A tryptophan on a loop of the target, a CbrC family protein from Streptomyces, stood out at this binding site, with several side chains from the binder's first helix gathered around it. The binder was an 88-residue minibinder whose second helix also reached the target. All structures and outcomes described here were predicted by computer, and none was measured.

Target sequence: MLRLWVVTELPPEFPYHPDPVATGVIAPSGTACSCCGRERGYVYRGPVYAAEELGGRLCPWCIADGSAAERFDAHFTAGTCLGDDVPLEVFAAVDRRTPGFVAWQEPQWFFHCGDGAAFLGLAGAAELAAFPEALEVLRREANGWGWPSNQVEHFLGSLDKDGEATAYLFQCRVCATHLAYSDFT

Starting binder sequence: SKREEEKKRRRLVRETQPLVYVYFLDEDSPYKKGYEEFKELFKKFYNGEISFEEFEKKLKELINKNFPPEIAKELLKKFEKLKKKYGL

Predicted starting complex, target first:
């Protein structure tokens, strides 16, 4: 017996989080959105910063168009910025119209070349081998903690996208360089 | 505001945790067993479950418990510098 899957509406594109299905914060669901009331086939499962409890109850369409942020006075990032200062409207696009991500501790967002960087996902040493410029950013971060060079290199080699020490990888939308910061639990 | 207070706690944890974490990186570290208590303490303060006074008291206890006096003295000195930075 052959099963046919109904083609559903694709989730919106997010400039600052281009593959939120792959990062796991947007997932298939039959749940009706608490913002628009529709069952559009996807929900956002990442952080929601609002007075009302909205985890797992918003569709990505209402995040993308800003209606969820407006209706619930919600944001989807912790508001902590790394890198460059940016215009308020760039910050708002990230903070109020972009799916966030789950982190061990503080989610932070990279801003670079006057814009928000695109969040690409978790990365360990294996993934970071392809991004030497992001490794250099991570090395500068750890050097800033005052660690000896051998311990910095040991730490970078221990990063694991599924481990207790990991990195969050970004790409500048203007100059295409890669950026990362680390987190550990 | 609540959001700014949360950011301050989170920044303090992010600057304090690396001071101790470096001693737990090596699998054969003599201090490895002590890390779980530090991890729980940072999590509680990060999440706002304890005050700064409670965090500071327990952090100093754990540093003195887990490290030789010369290391503990240096870590406490670095922590006092962070306190000044944050106006605490």

That tryptophan, Trp147, belonged to an aromatic patch with the target's Trp145, Phe155 and Phe184. The site also offered acidic side chains and exposed backbone. Each candidate was made by editing the running best binder and was compared with it.

## Positions 3 and 22

The first candidate changed arginine 3 to tyrosine and valine 22 to phenylalanine, both in the first helix. Arg3 had touched target His75 and formed a salt bridge with Asp95, while Val22 had rested against target Trp147 and Gln151.

The modelled interaction got weaker. Phe22 kept the same partners, but Tyr3 only grazed target Gly79, which binder Lys7 released. The lost charge pair was a plausible cause, though the edits were not separated.

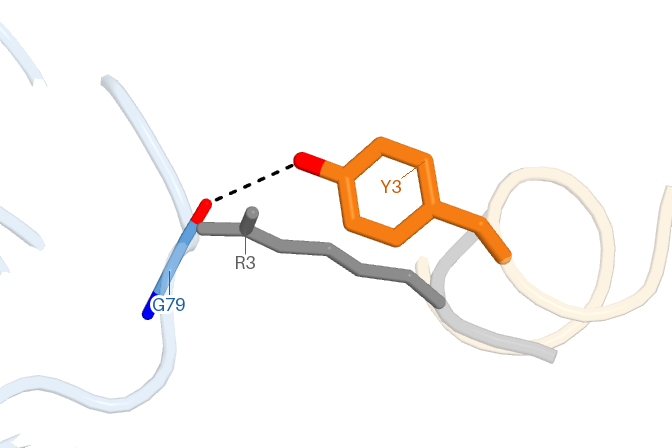
Arginine 3 to tyrosine near target Gly79, with the old binder overlaid on the new pose, the old side chain gray, the new one orange and the target blue. Dashes in these pictures mark polar contacts in a single prediction; only those that persist from model to model count as bonds in the text.

## Position 17

Changing glutamine 17 to serine shortened a side chain that had hydrogen-bonded to target Gln105 and leaned on Phe184.

Predicted affinity rose, and this became the running best. Ser17 still met Phe184, while binder Arg14 gained a salt bridge to target Glu141 and binder Asp26 a hydrogen bond to target His154. The smaller residue may have let the helix settle more favorably.

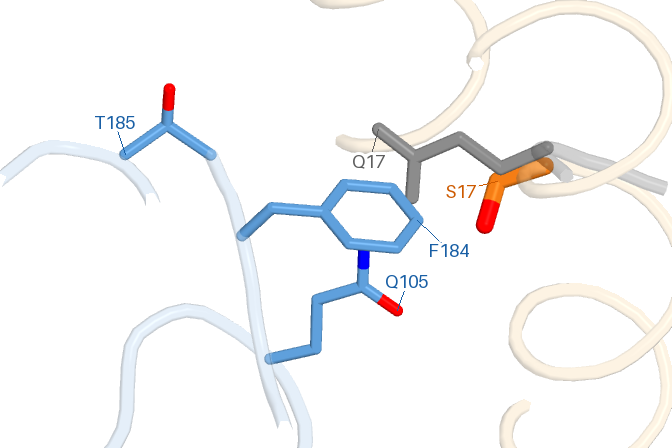
Glutamine 17 to serine, with target Gln105, Phe184 and Thr185.

## Position 32

In the second helix, lysine 32 to methionine replaced a residue with no lasting target contact.

Predicted affinity stayed about level, and the edit was not kept. Met32 also found no partner, and the loss of hydrogen bonds from binder Asp26 and Tyr35 had little apparent cost.

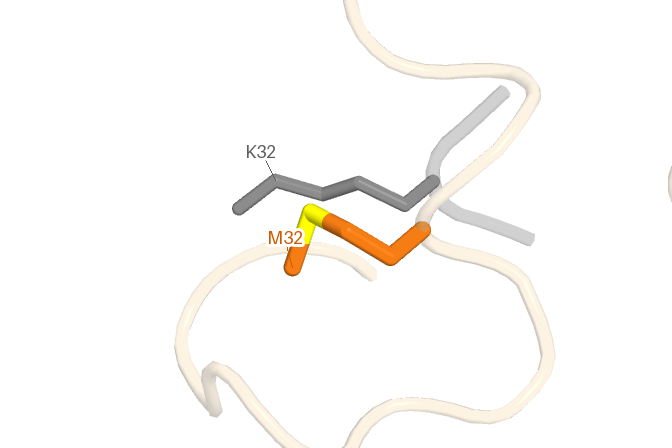
Lysine 32 to methionine, with no target residue near enough to draw.

## Positions 3 and 18

This candidate paired arginine 3 to tyrosine with proline 18 to asparagine. Arg3 had held target His75, Thr77 and Asp95, and Pro18 had nestled against target Trp145, Trp147 and Phe184.

The modelled interaction became much weaker. Tyr3 lay against target Tyr49 and His75 without a salt bridge, and Asn18 kept a backbone hydrogen bond to Trp147 but stopped packing against it. Either edit could have contributed.

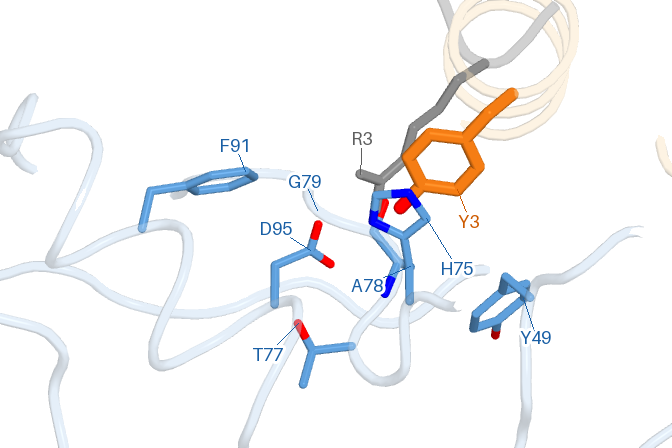
Arginine 3 to tyrosine, with target Tyr49, His75, Thr77 and Asp95.

## Positions 18 and 22

Proline 18 to arginine and valine 22 to glutamine replaced two nonpolar neighbors of target Trp147.

Predicted affinity hardly moved, so the running best stood. Arg18 retained target Trp145 and Phe184, and Gln22 hydrogen-bonded to target Gln151. Losses elsewhere, including binder Arg14's bridge to target Glu141, may have offset the gains.

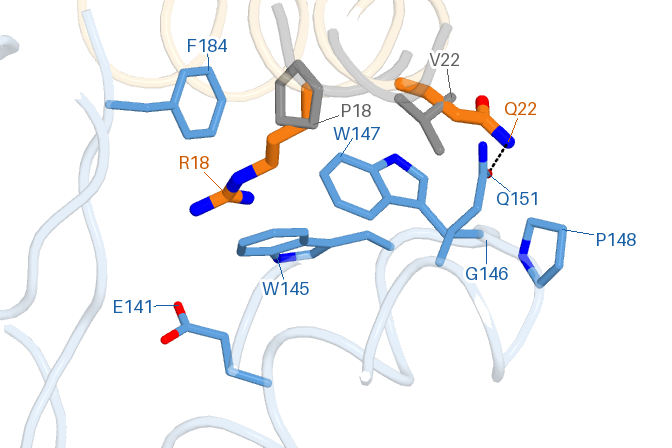
Proline 18 to arginine and valine 22 to glutamine, with target Trp145, Trp147 and Gln151.

## Position 19

Leucine 19 to glutamate put a charge where the binder had only brushed target Trp145.

Predicted affinity fell sharply, and the binder could not be placed reliably, leaving no contacts to explain why. One possibility was that an acid was poorly tolerated beside the aromatic patch of an already acidic site.

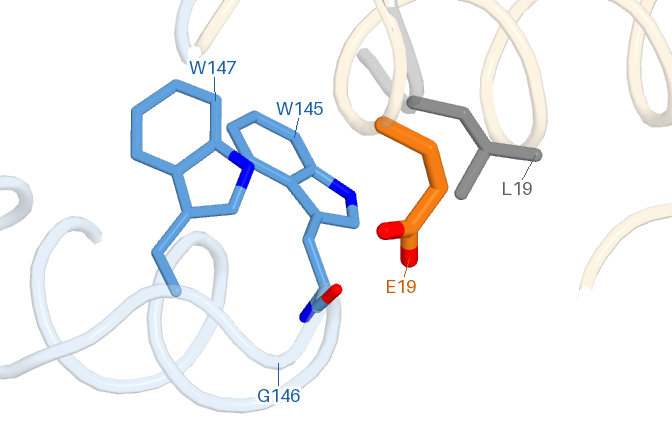
Leucine 19 to glutamate, with target Trp145, Gly146 and Trp147.

## Position 18

Proline 18 to arginine was then tried alone, at the contact with target Trp145, Trp147 and Phe184.

The modelled interaction was essentially unchanged, and proline stayed. Arg18 gave up packing against Trp147 but preserved the backbone hydrogen bond. Its long aliphatic stem probably stood in for proline against the other rings.

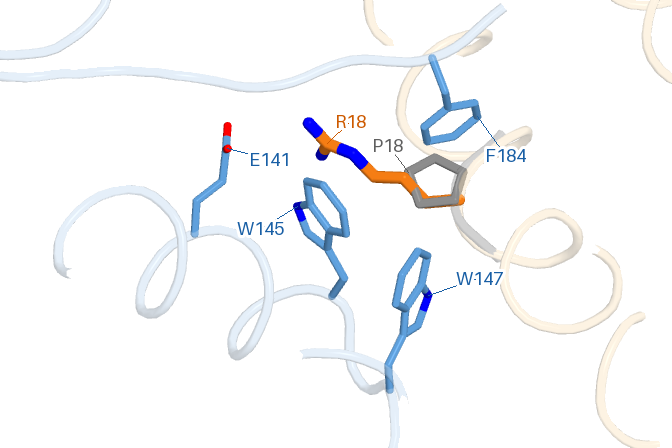
Proline 18 to arginine, with target Glu141, Trp145, Trp147 and Phe184.

## Position 25

The edit of leucine 25 to threonine altered a residue seated among target Trp147, Gln151, His154 and Phe155.

Predicted affinity fell. Thr25 merely skimmed His154, suggesting that a short, polar side chain could not cover the surface that leucine had.

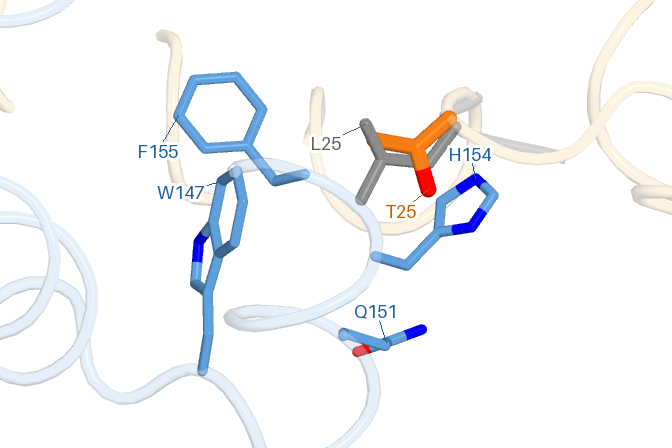
Leucine 25 to threonine, with target Trp147, Gln151, His154 and Phe155.

## Positions 3 and 14

Arginine 3 to glutamate came with arginine 14 to lysine. Both arginines had formed salt bridges, Arg3 with target Asp95 and Arg14 with target Glu141 and Asp183.

The result was a far weaker modelled interaction. Glu3 made no stable contact, and Lys14 kept only a hydrogen bond to the backbone of target Ser182. Charge reversal and lysine's shorter reach may both have mattered.

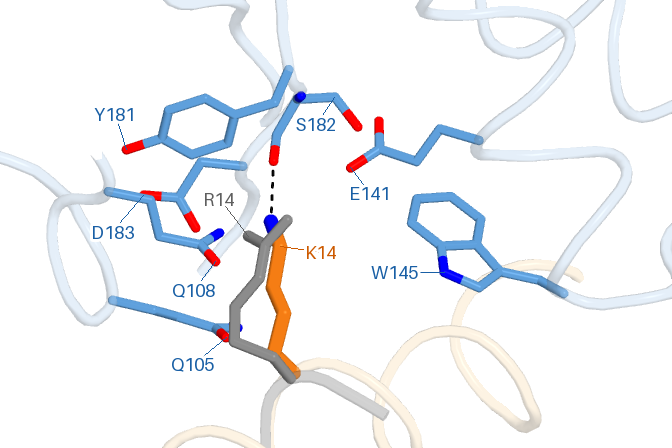
Arginine 14 to lysine, with target Glu141, Ser182 and Asp183.

## Positions 10 and 22

Next came arginine 10 to glutamine and valine 22 to alanine. Arg10 had formed a salt bridge with target Glu106, and Val22 had touched target Trp147 and Gln151.

Predicted affinity fell steeply. Gln10 offered Glu106 a hydrogen bond in place of the charge pair, Ala22 still met Trp147, and binder Arg3 and Arg14 each lost a salt bridge. Reduced electrostatic attraction and thinner packing were both possible causes.

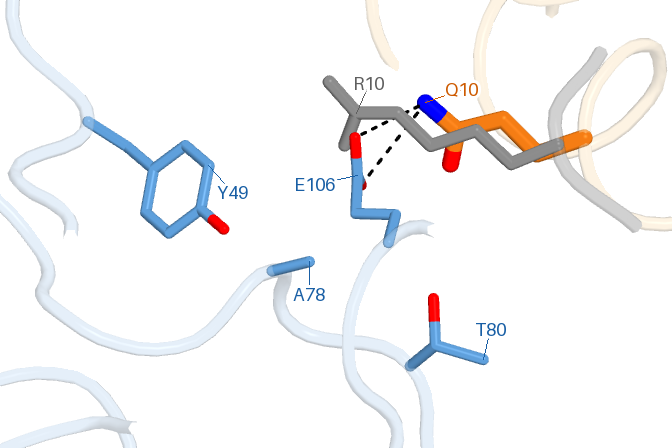
Arginine 10 to glutamine, with target Tyr49, Thr80 and Glu106.

## Position 35

On the second helix, tyrosine 35 to arginine replaced a residue hydrogen-bonded to the backbone of target Thr185.

The modelled interaction got stronger, and Arg35 joined Ser17 in the running best. It formed a salt bridge with target Glu164, so a positive charge apparently suited this acidic spot.

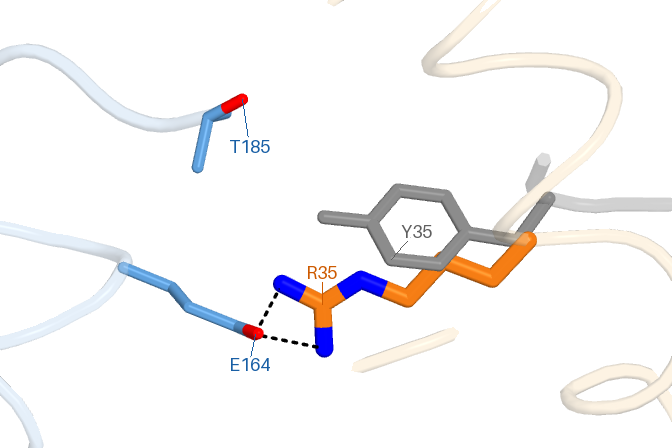
Tyrosine 35 to arginine, with target Glu164 and Thr185.

## Position 3

Arginine 3 to glycine removed the side chain that had engaged target His75, Thr77 and Asp95.

Predicted affinity fell. Gly3 held on to nothing, and binder Lys7 came away from target Gly79. This single edit suggested that Arg3 helped anchor that end of the helix.

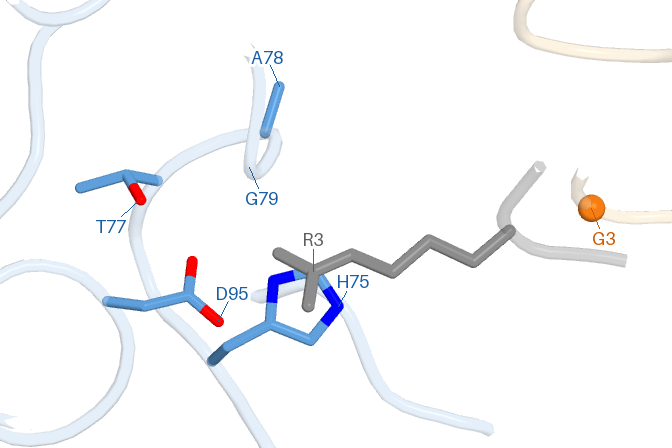
Arginine 3 to glycine, with target His75, Thr77 and Asp95.

## Position 7

One turn along, lysine 7 to serine changed a residue that had lain against target Gly79 and hydrogen-bonded to its backbone.

This made the modelled interaction weaker. Ser7 had only glancing contact with target Thr80 and was probably too short to reach lysine's partner.

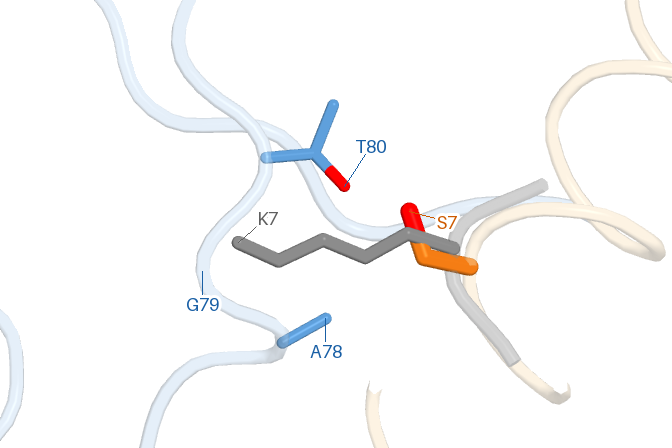
Lysine 7 to serine, with target Ala78, Gly79 and Thr80.

## Position 21

Tyrosine 21 to isoleucine exchanged a ring lying among target Trp147, Phe155 and Phe184 for a branched side chain.

A large fall in predicted affinity followed. Ile21 reached only Phe184, and distant binder Arg3 lost target His75 and Thr77. Hydrophobicity alone seemed insufficient without a broad ring to span the patch.

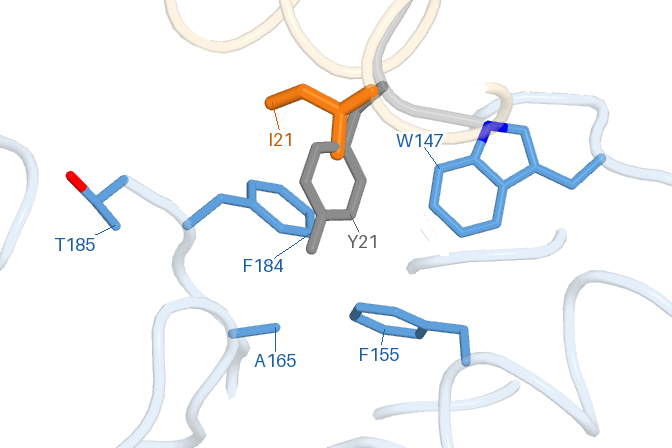
Tyrosine 21 to isoleucine, with target Trp147, Phe155 and Phe184.

## Position 14

Arginine 14 to tyrosine altered the partner of target Glu141 and the Ser182 backbone.

The modelled interaction weakened. Tyr14 hydrogen-bonded to both and added packing against target Glu106 and Trp145, but this apparently did not repay the lost salt bridge.

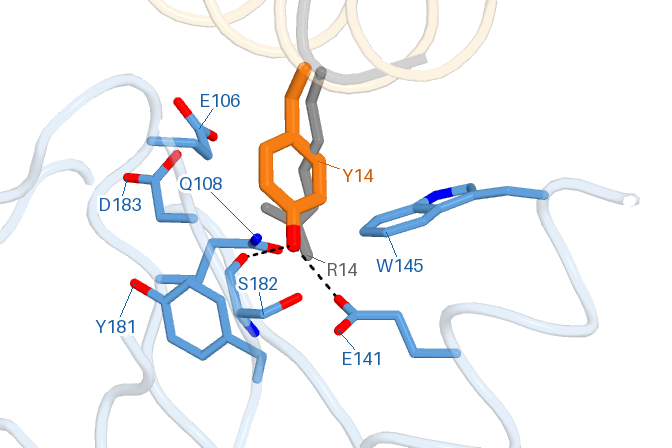
Arginine 14 to tyrosine, with target Glu106, Glu141, Trp145 and Ser182.

## Positions 35 and 46

This candidate combined arginine 35 to phenylalanine with tyrosine 46 to phenylalanine. Arg35 had paired with target Glu164, while Tyr46 had rested on target Gln105 and Glu106, hydrogen-bonding to the former's backbone.

Predicted affinity fell. Phe35 had no consistent partner, and Phe46 kept the packing without the hydrogen bond. The missing charge, the missing hydroxyl or both could have been responsible.

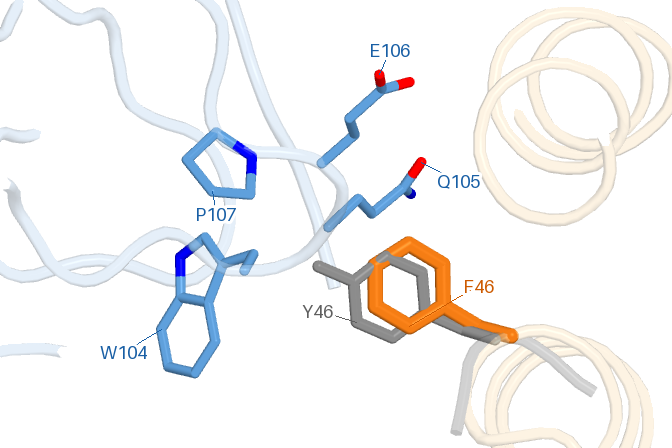
Tyrosine 46 to phenylalanine, with target Trp104, Gln105 and Glu106.

## Positions 18 and 22 again

Proline 18 to glutamine accompanied valine 22 to glutamine. Pro18 had sat against target Trp145, Trp147 and Phe184, and Val22 against target Trp147 and Gln151.

Predicted affinity rose, and both edits were kept. Gln18 hydrogen-bonded to Trp145 and Gln22 to Gln151, while both still touched aromatic rings. Combining packing with polar bonds probably helped, though neither edit was tested alone.

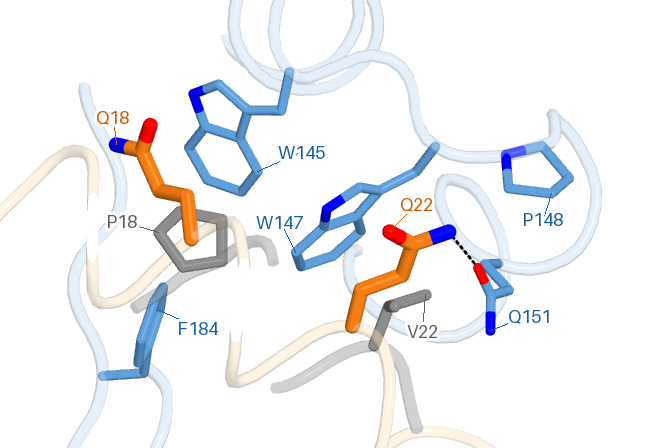
Proline 18 to glutamine and valine 22 to glutamine, with target Trp145, Trp147, Gln151 and Phe184.

## What the predictions favored

The best design overall carried Ser17, Gln18, Gln22 and Arg35. Its interface was modelled with confidence, and its predicted affinity was far above that of the start.

Final binder sequence: SKREEEKKRRRLVRETSQLVYQYFLDEDSPYKKGREEFKELFKKFYNGEISFEEFEKKLKELINKNFPPEIAKELLKKFEKLKKKYGL

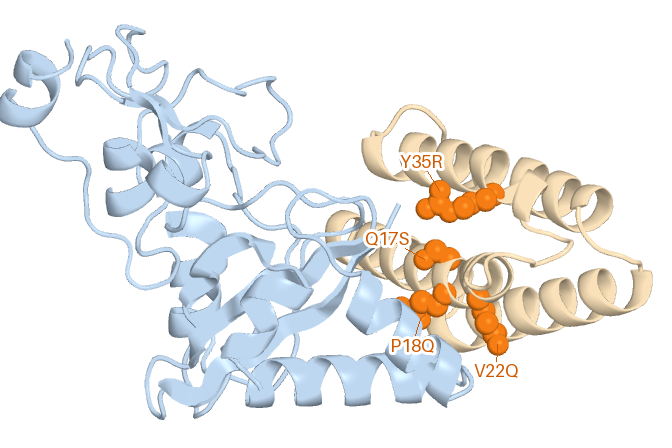
The final complex, with the target pale blue, the binder pale orange and the changed side chains as orange spheres.

The predictions favored long, positive side chains at binder positions 3, 7, 14 and 35, and possibly 10, reaching the target's acids and exposed backbone. Around target Trp147, they favored an aromatic ring at binder position 21 and a bulky hydrophobic residue at 25, supported by a small serine at 17 and glutamines together at 18 and 22. Binder Tyr46 supplied both packing and a hydrogen bond, although its contribution was never isolated.

The changes to avoid, by these predictions, were shortening or neutralizing the basic anchors, shrinking the binder's side chains at 21 and 25, and placing an acid at 19, even though the leucine there had made so little contact.